Designing a minibinder against a MerR family transcriptional regulator

The target is a bacterial MerR family transcriptional regulator.

Target sequence: MKIGRLSELTGLSIDTLRYYEKIGLIDPPYRAGGQRLYDPDAVRWIDFLKALKATGMSLEDMKRYALMRARGNATAANRRVMLEKQHATVLARMAELQACAALLEHKIANYHEIEAAHERADRKRTVK

Starting binder sequence: DDEFAGLSEEQKKVAEKVMAIAERPFKQIRKLAARSPASEEILEIARKSRRRVVKIIKAFLLED

The predicted pose of the binder on its target:
């Protein structure tokens, strides 16, 4: 498929796709008649790369994963260990965000009480 | 050894509730570590995160 169709299917800009090719995240396209043609499997691979990025994986680690993947099943254990470390990183972020969310809830509840007390004080002055 | 030193008793109760919420993902990390060849690296991720959670809790509670 041409780069424009790949961009539509993956939601990545053409500039981003060219950058991913340059740094080795995706394979160079096949050339026919001066056109860049990408294998349909590129869509599945790019969707996985987007998922890795969504976990917060660094670009450097994504490049390392891609390099190992290109070498096939011999790197499977090393790729699994990389994903185990990323899984722990995501779980650690969840712990931090859950603490933040609970603290925000507590702080917001305090402001609701401050506002309610202020409104009660204003009503007493106004009625008088 | 009191990581929440400087907090009032009411603030310590809130801090303990927040830590209990965060403990579920920390337990998951420890389970993951038990099955991984990278066990010590994974446990260190959890320890660093727990220290950050303590700092976040204190920053939120001491502001007021």
């Amino acid at each position: 498929m041409k780069i424009g169709r790949l961009s539509e299917l993956t939601g990545l800009s053409i500039d981003t796709l060219r950058y991913y090719e340059k740094i080795g995240l995706i394979d160079p396209p096949y050339r026919a008649g001066g056109q860049r043609l990408y294998d349909p499997d590129a869509v599945r691979w790019i969707d996985f790369l987007k998922a890795l990025k969504a976990t917060g994986m660094s670009l450097e680690d994504m490049k390392r994963y891609a390099l190992m993947r290109a070498r096939g099943n011999a790197t499977a254990a090393n790729r699994r260990v990389m994903l185990e470390k990323q899984h722990a990183t995501v779980l650690a972020r969840m712990a931090e965000l859950q603490a933040c969310a609970a603290l925000l809830e507590h702080k917001i509840a305090n402001y609701h009480e401050i506002e309610a007390a202020h409104e009660r004080a204003d009503r007493k002055r106004t009625v008088k | 050894d009191d990581e929440f030193a400087g907090l009032s008793e009411e603030q310590k109760k809130v801090a303990e509730k927040v830590m209990a919420i965060a403990e579920r993902p920390f337990k998951q990390i420890r389970k993951l570590a038990a099955r991984s060849p990278a066990s010590e690296e994974i446990l260190e991720i959890a320890r660093k995160s727990r220290r950050r959670v303590v700092k976040i809790i204190k920053a939120f509670l001491l502001e007021d």

Nothing here was measured in an assay: the structures and all effects on binding are a model's predictions.

The first design makes the swap E41Y in the binder's second helix, and computed binding goes down. Neither version has a reliable pose on the target, so contacts cannot explain the drop. The starting sequence remains the parent, the best design so far, on which each new one is built.

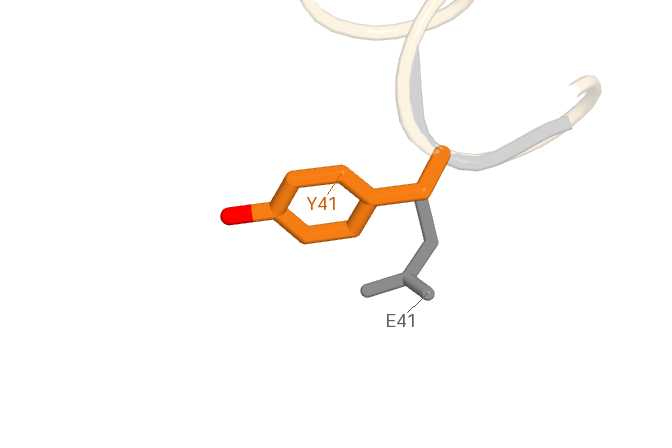
E41Y, with the old binder laid onto the new pose, the old side chain gray and the new one orange; target residues, blue in close-ups, are too distant to appear. These views use one predicted model apiece and draw its polar contacts as dashes; some don't hold up in repeat predictions, and the text doesn't count them.

Next come V18R, Q28E and I29T in the first helix, together with R52I in the second. This design comes out behind in the prediction. Its placement is also uncertain, and no single swap can be blamed.

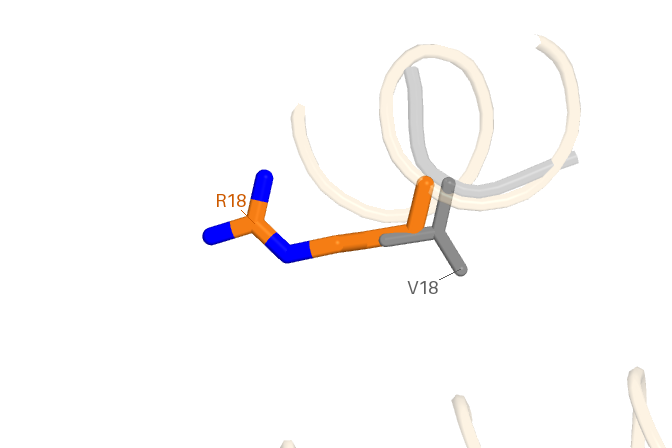
V18R, with the old binder laid onto the new pose and no target residue near enough to draw.

With I45L in the second helix, predicted affinity decreases. The two side chains differ only in branching, and there is no dependable pose to show why that matters.

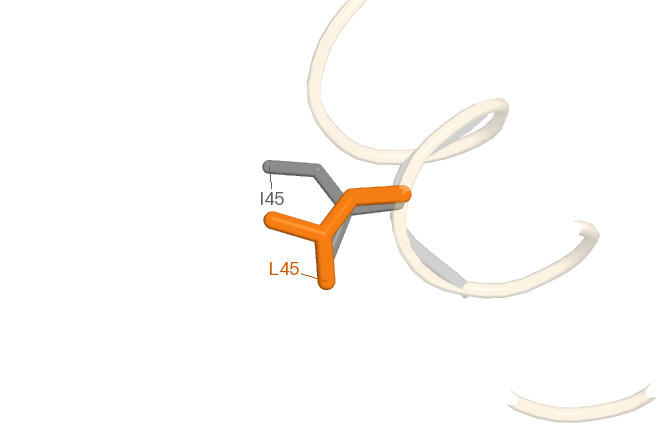
I45L, with the old binder overlaid on the new pose and no target residue in range.

The same exchange in the first helix, I21L, is predicted to bind worse. Again the model cannot settle where the binder sits, so the cause is unclear.

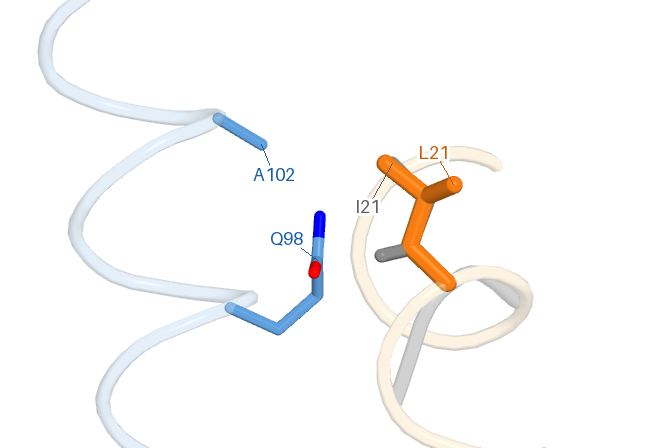
I21L beside the target's Gln98 and Ala102.

L32Y puts an aromatic ring in the first helix, and computed binding stays about the same. The pose is still unresolved, and the swap is not kept.

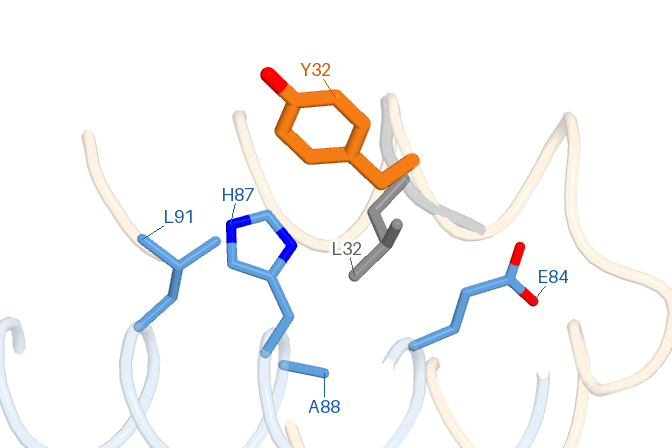
L32Y with target residues Glu84, His87, Ala88 and Leu91.

P25F, also in the first helix, comes out roughly level in the prediction. Replacing a proline can make a helix more regular, but no trustworthy pose emerges here, and the parent stands.

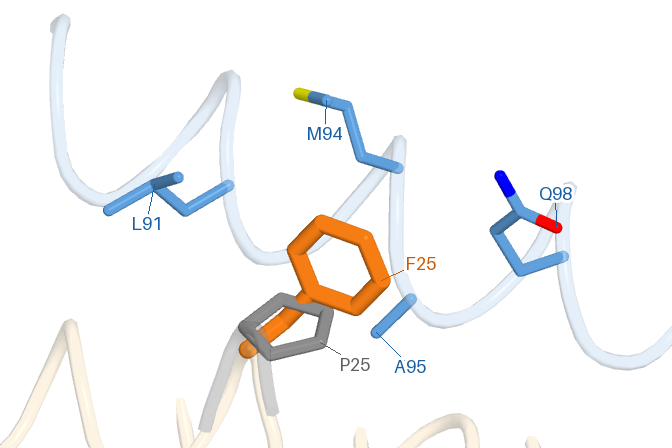
P25F with the target's Leu91, Met94, Ala95 and Gln98.

With I56R in the second helix, predicted affinity increases sharply. The binder now has a well-defined pose, in which its Arg56 forms a salt bridge with the target's Glu96. Isoleucine offers an acidic group no partner, so the long, positive side chain plausibly helps fix the binder in one place. This design becomes the parent.

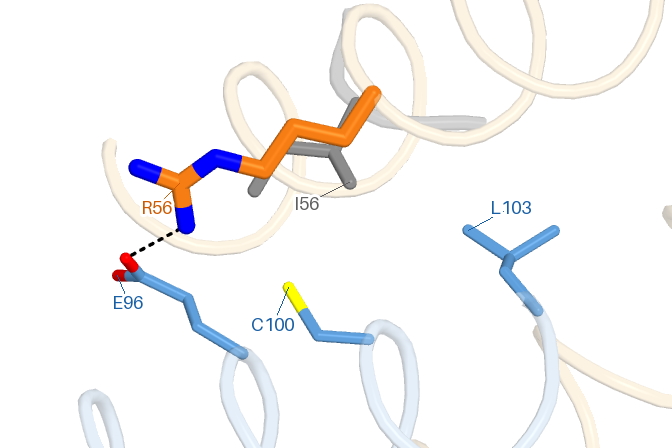
I56R with the target's Glu96, Cys100 and Leu103.

E41L, in the second helix of this new parent, is predicted to bind far worse. The binder's Glu41 makes a salt bridge with the target's Lys85, whereas leucine only grazes that lysine. Losing the charge pair is the likely cost, with little packing to make up for it.

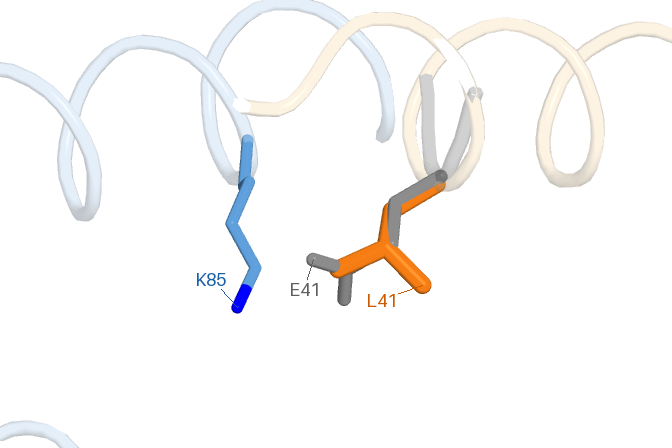
E41L next to the target's Lys85.

The next design combines A22N and Q28L in the first helix with I45F and F60M in the second, and computed binding goes down steeply. In the parent, binder residues Ala22, Gln28 and Ile45 rest against the target's Ala95, Leu91 and Ala88 respectively, while the binder's Phe60 covers target residues Leu103 and Leu104. The variant has no reliable pose. Larger side chains facing the two alanines might crowd a close fit, but the four effects cannot be separated.

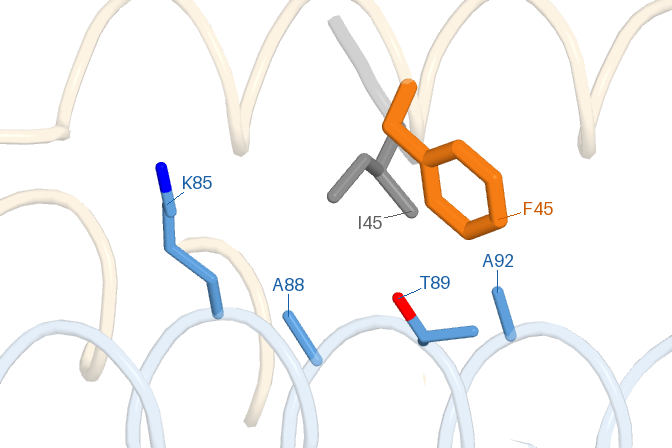
I45F among the target's Lys85, Ala88, Thr89 and Ala92.

I57F, in the second helix, comes out far behind in the prediction. The binder's Ile57 lies against the target's Leu103, and with phenylalanine the placement becomes uncertain. Both are hydrophobic, which suggests that the ring's size or shape is the problem.

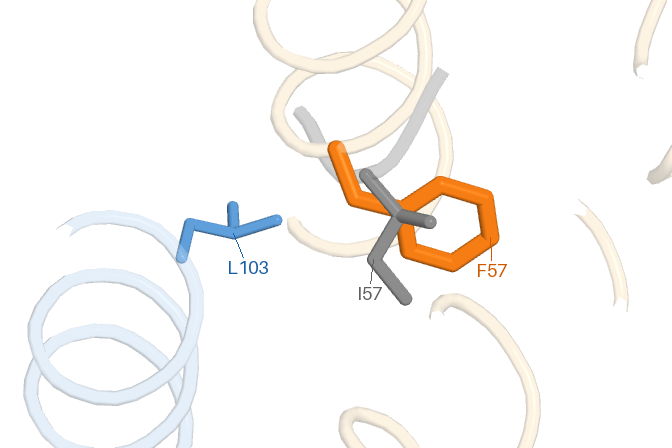
I57F beside the target's Leu103.

With R56Y in the same helix, predicted affinity decreases greatly. The salt bridge to the target's Glu96 goes, and so does the defined pose. Tyrosine can hydrogen bond but, like the original isoleucine, is uncharged, so arginine's charge or flexible reach appears to matter.

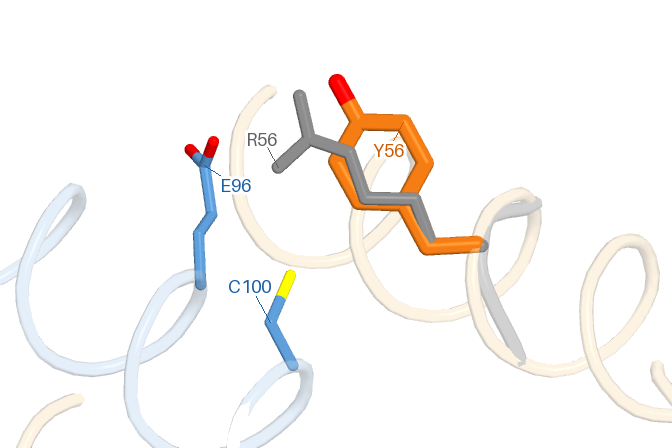
R56Y, laid onto the earlier design's pose, with the target's Glu96 and Cys100.

A22Q, in the first helix, is predicted to bind much worse. The binder's Ala22 meets the target's Ala95, while the glutamine version cannot be placed with confidence. A long polar side chain probably suits this nonpolar spot poorly, as its amide needs hydrogen-bond partners.

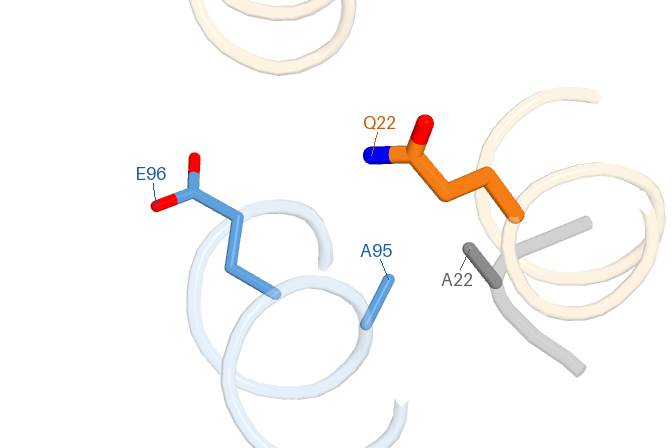
A22Q with the target's Ala95 and Glu96.

At the same position, A22I makes computed binding go up. Ile22 keeps the contact with the target's Ala95, although binder residues Ile29 and Ser49 lose their packing against target residues Ala88 and Ala92. Since a larger hydrocarbon fits, glutamine's trouble seems to be polarity or length more than bulk. The parent now carries I56R and A22I.

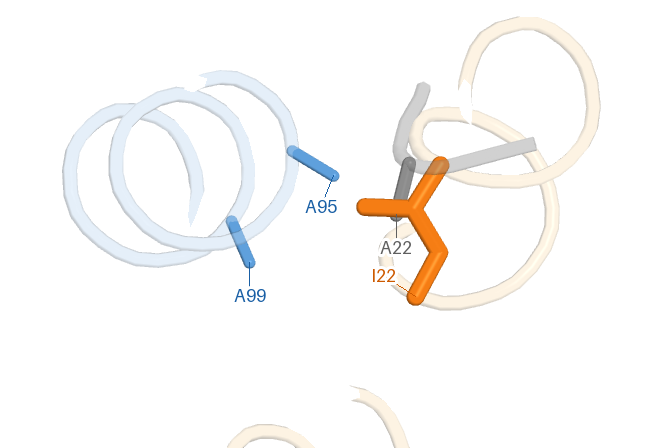
A22I with the target's Ala95 and Ala99.

L32N, in the first helix, leaves predicted affinity about unchanged. The binder's Leu32 sits against the target's Glu84, His87 and Ala88, whereas asparagine merely brushes His87 and Leu91. A new contact between the binder's Phe26 and the target's Ala92 may compensate, or the leucine may contribute little. The parent stays.

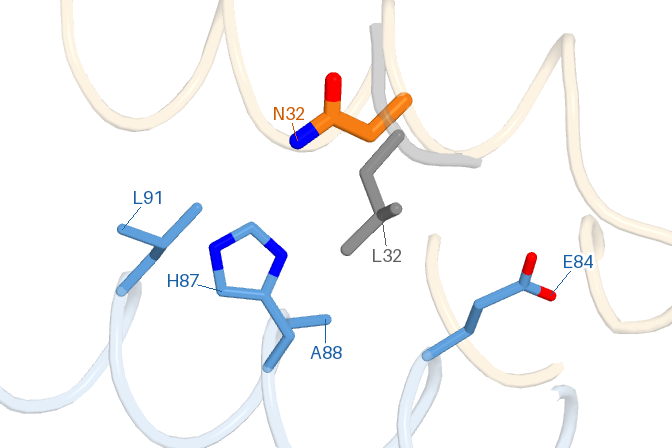
L32N near the target's Glu84, His87, Ala88 and Leu91.

F60S, late in the second helix, comes out about even in the prediction. Serine keeps phenylalanine's contact with the target's Leu103 but not with Leu104. Elsewhere, the binder's Ser49 regains the target's Ala92, and Arg56 trades its salt bridge for packing against the target's Cys100. The ring seems dispensable, and arginine may have more than one useful arrangement. The swap is not adopted.

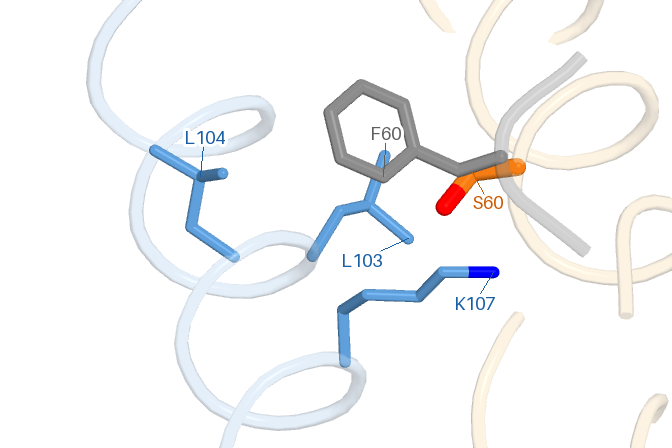
F60S with the target's Leu103, Leu104 and Lys107.

With V53F in the second helix, computed binding goes down a long way. The binder's Val53 nestles against the target's Glu96 and Ala99, and the variant has no dependable pose. The helices probably approach too closely here to admit a ring.

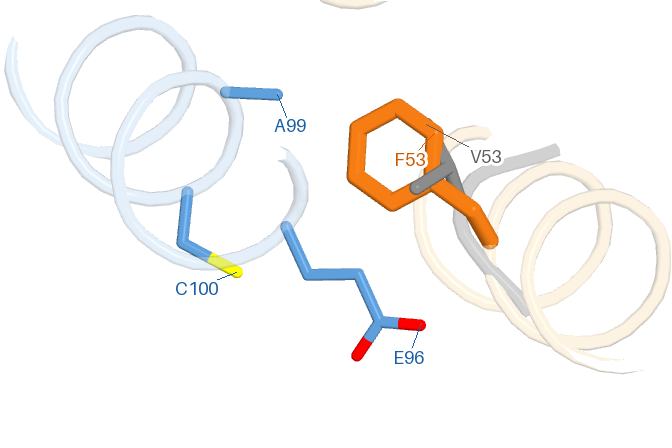
V53F among the target's Glu96, Ala99 and Cys100.

K55R, also in the second helix, is predicted to bind about as well as the parent and is not kept. Neither side chain holds a lasting contact with the target, and the charge is the same, which fits the flat result.

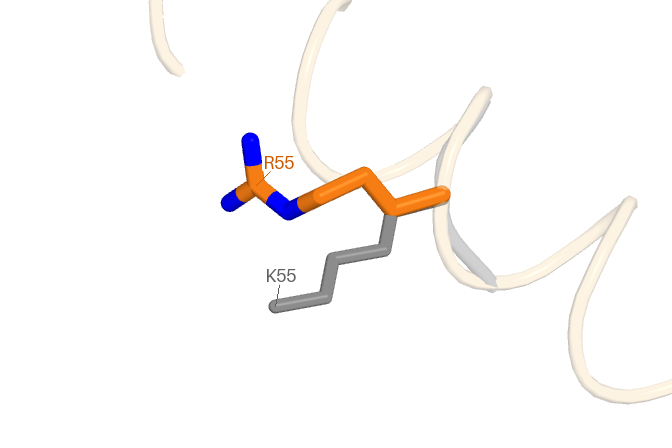
K55R, with no target residue close enough to show.

S36G changes the loop between the binder's helices, and predicted affinity decreases sharply. Ser36 hydrogen bonds to the target's Glu84, which glycine hardly reaches. The lost bond is a likely cause, and glycine may also loosen the loop.

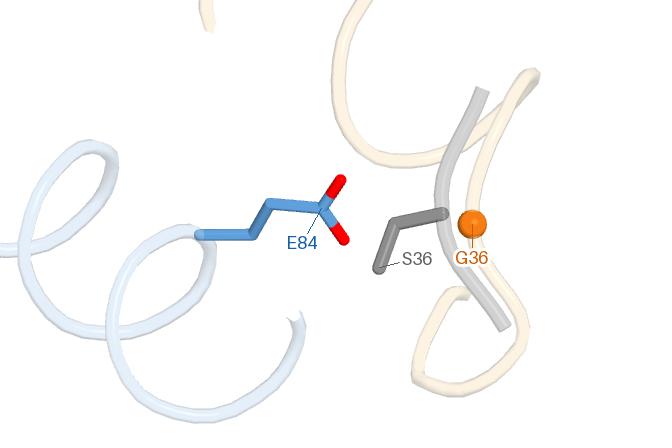
S36G beside the target's Glu84.

Another design combines I22A and L32N in the first helix, F60S in the second and D64P at the binder's tail. It comes out ahead in the prediction and becomes the parent. The restored Ala22 still meets the target's Ala95, while Asn32 and Ser60 give up contacts just as they do alone. Where Asp64 has no stable partner, Pro64 makes a backbone hydrogen bond to the target's Lys107.

Elsewhere, binder residues Val18, Ile29 and Ser49 gain packing against the target's Ala102, Ala88 and Ala92 respectively. The target's Glu96 loses its packing with Ser49 and its salt bridge with Arg56. It is tempting to credit D64P, but it is never tried alone, so the gain belongs to the combination.

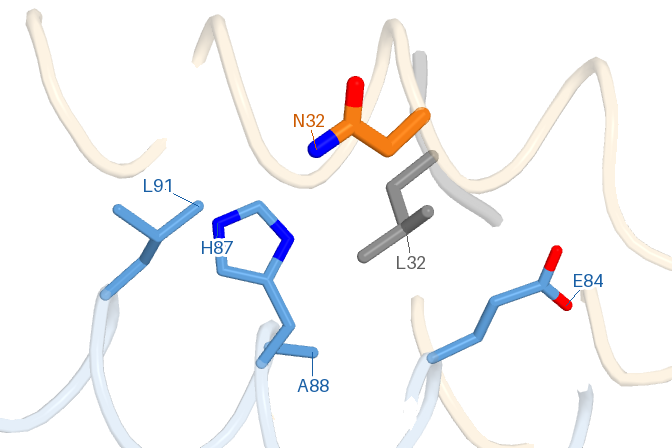
L32N in the combined design, with the target's Glu84, His87, Ala88 and Leu91.

That design is the best overall. It differs from the start by L32N, I56R, F60S and D64P, has a confidently modelled interface, and is predicted to bind far better than the starting binder.

Final binder sequence: DDEFAGLSEEQKKVAEKVMAIAERPFKQIRKNAARSPASEEILEIARKSRRRVVKRIKASLLEP

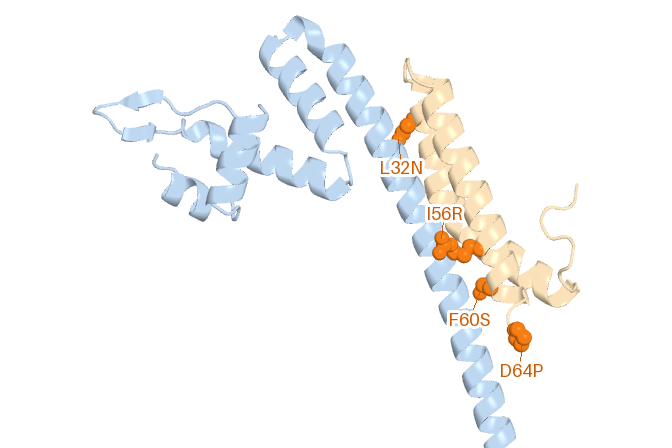
The whole final complex, with the target pale blue, the binder pale orange and side chains that differ from the start as orange spheres.

Against this target, the predictions favor two helices laid along the helical stretch from its Val81 to Lys107, with a close, mostly nonpolar fit. Binder residues Val18, Ala22, Pro25, Phe26, Ile29, Ile42, Ile45 and Val53 cover a row of target alanines: Ala88, Ala92, Ala95, Ala99 and Ala102. Binder position 22 does best with a nonpolar side chain, alanine or isoleucine, and positions 53 and 57 do better with their original valine and isoleucine than with a ring.

Around that strip, the predictions favor partners for the target's charges. The binder's Ser36 hydrogen bonds to Glu84, its Glu41 pairs with Lys85, and its tail backbone meets Lys107. Arginine at binder position 56 gives the one large predicted gain from a single swap, although in the final model it rests on the target's Cys100 while the binder's Arg52 and Ser49 engage Glu96.

Binder positions 32 and 60 tolerate small polar residues, and 55 accepts lysine or arginine. The changes to avoid, going by the predictions, are phenylalanine at 53 or 57, glutamine at 22, glycine at 36, and a hydrophobic or aromatic residue in place of the charge at 41 or 56.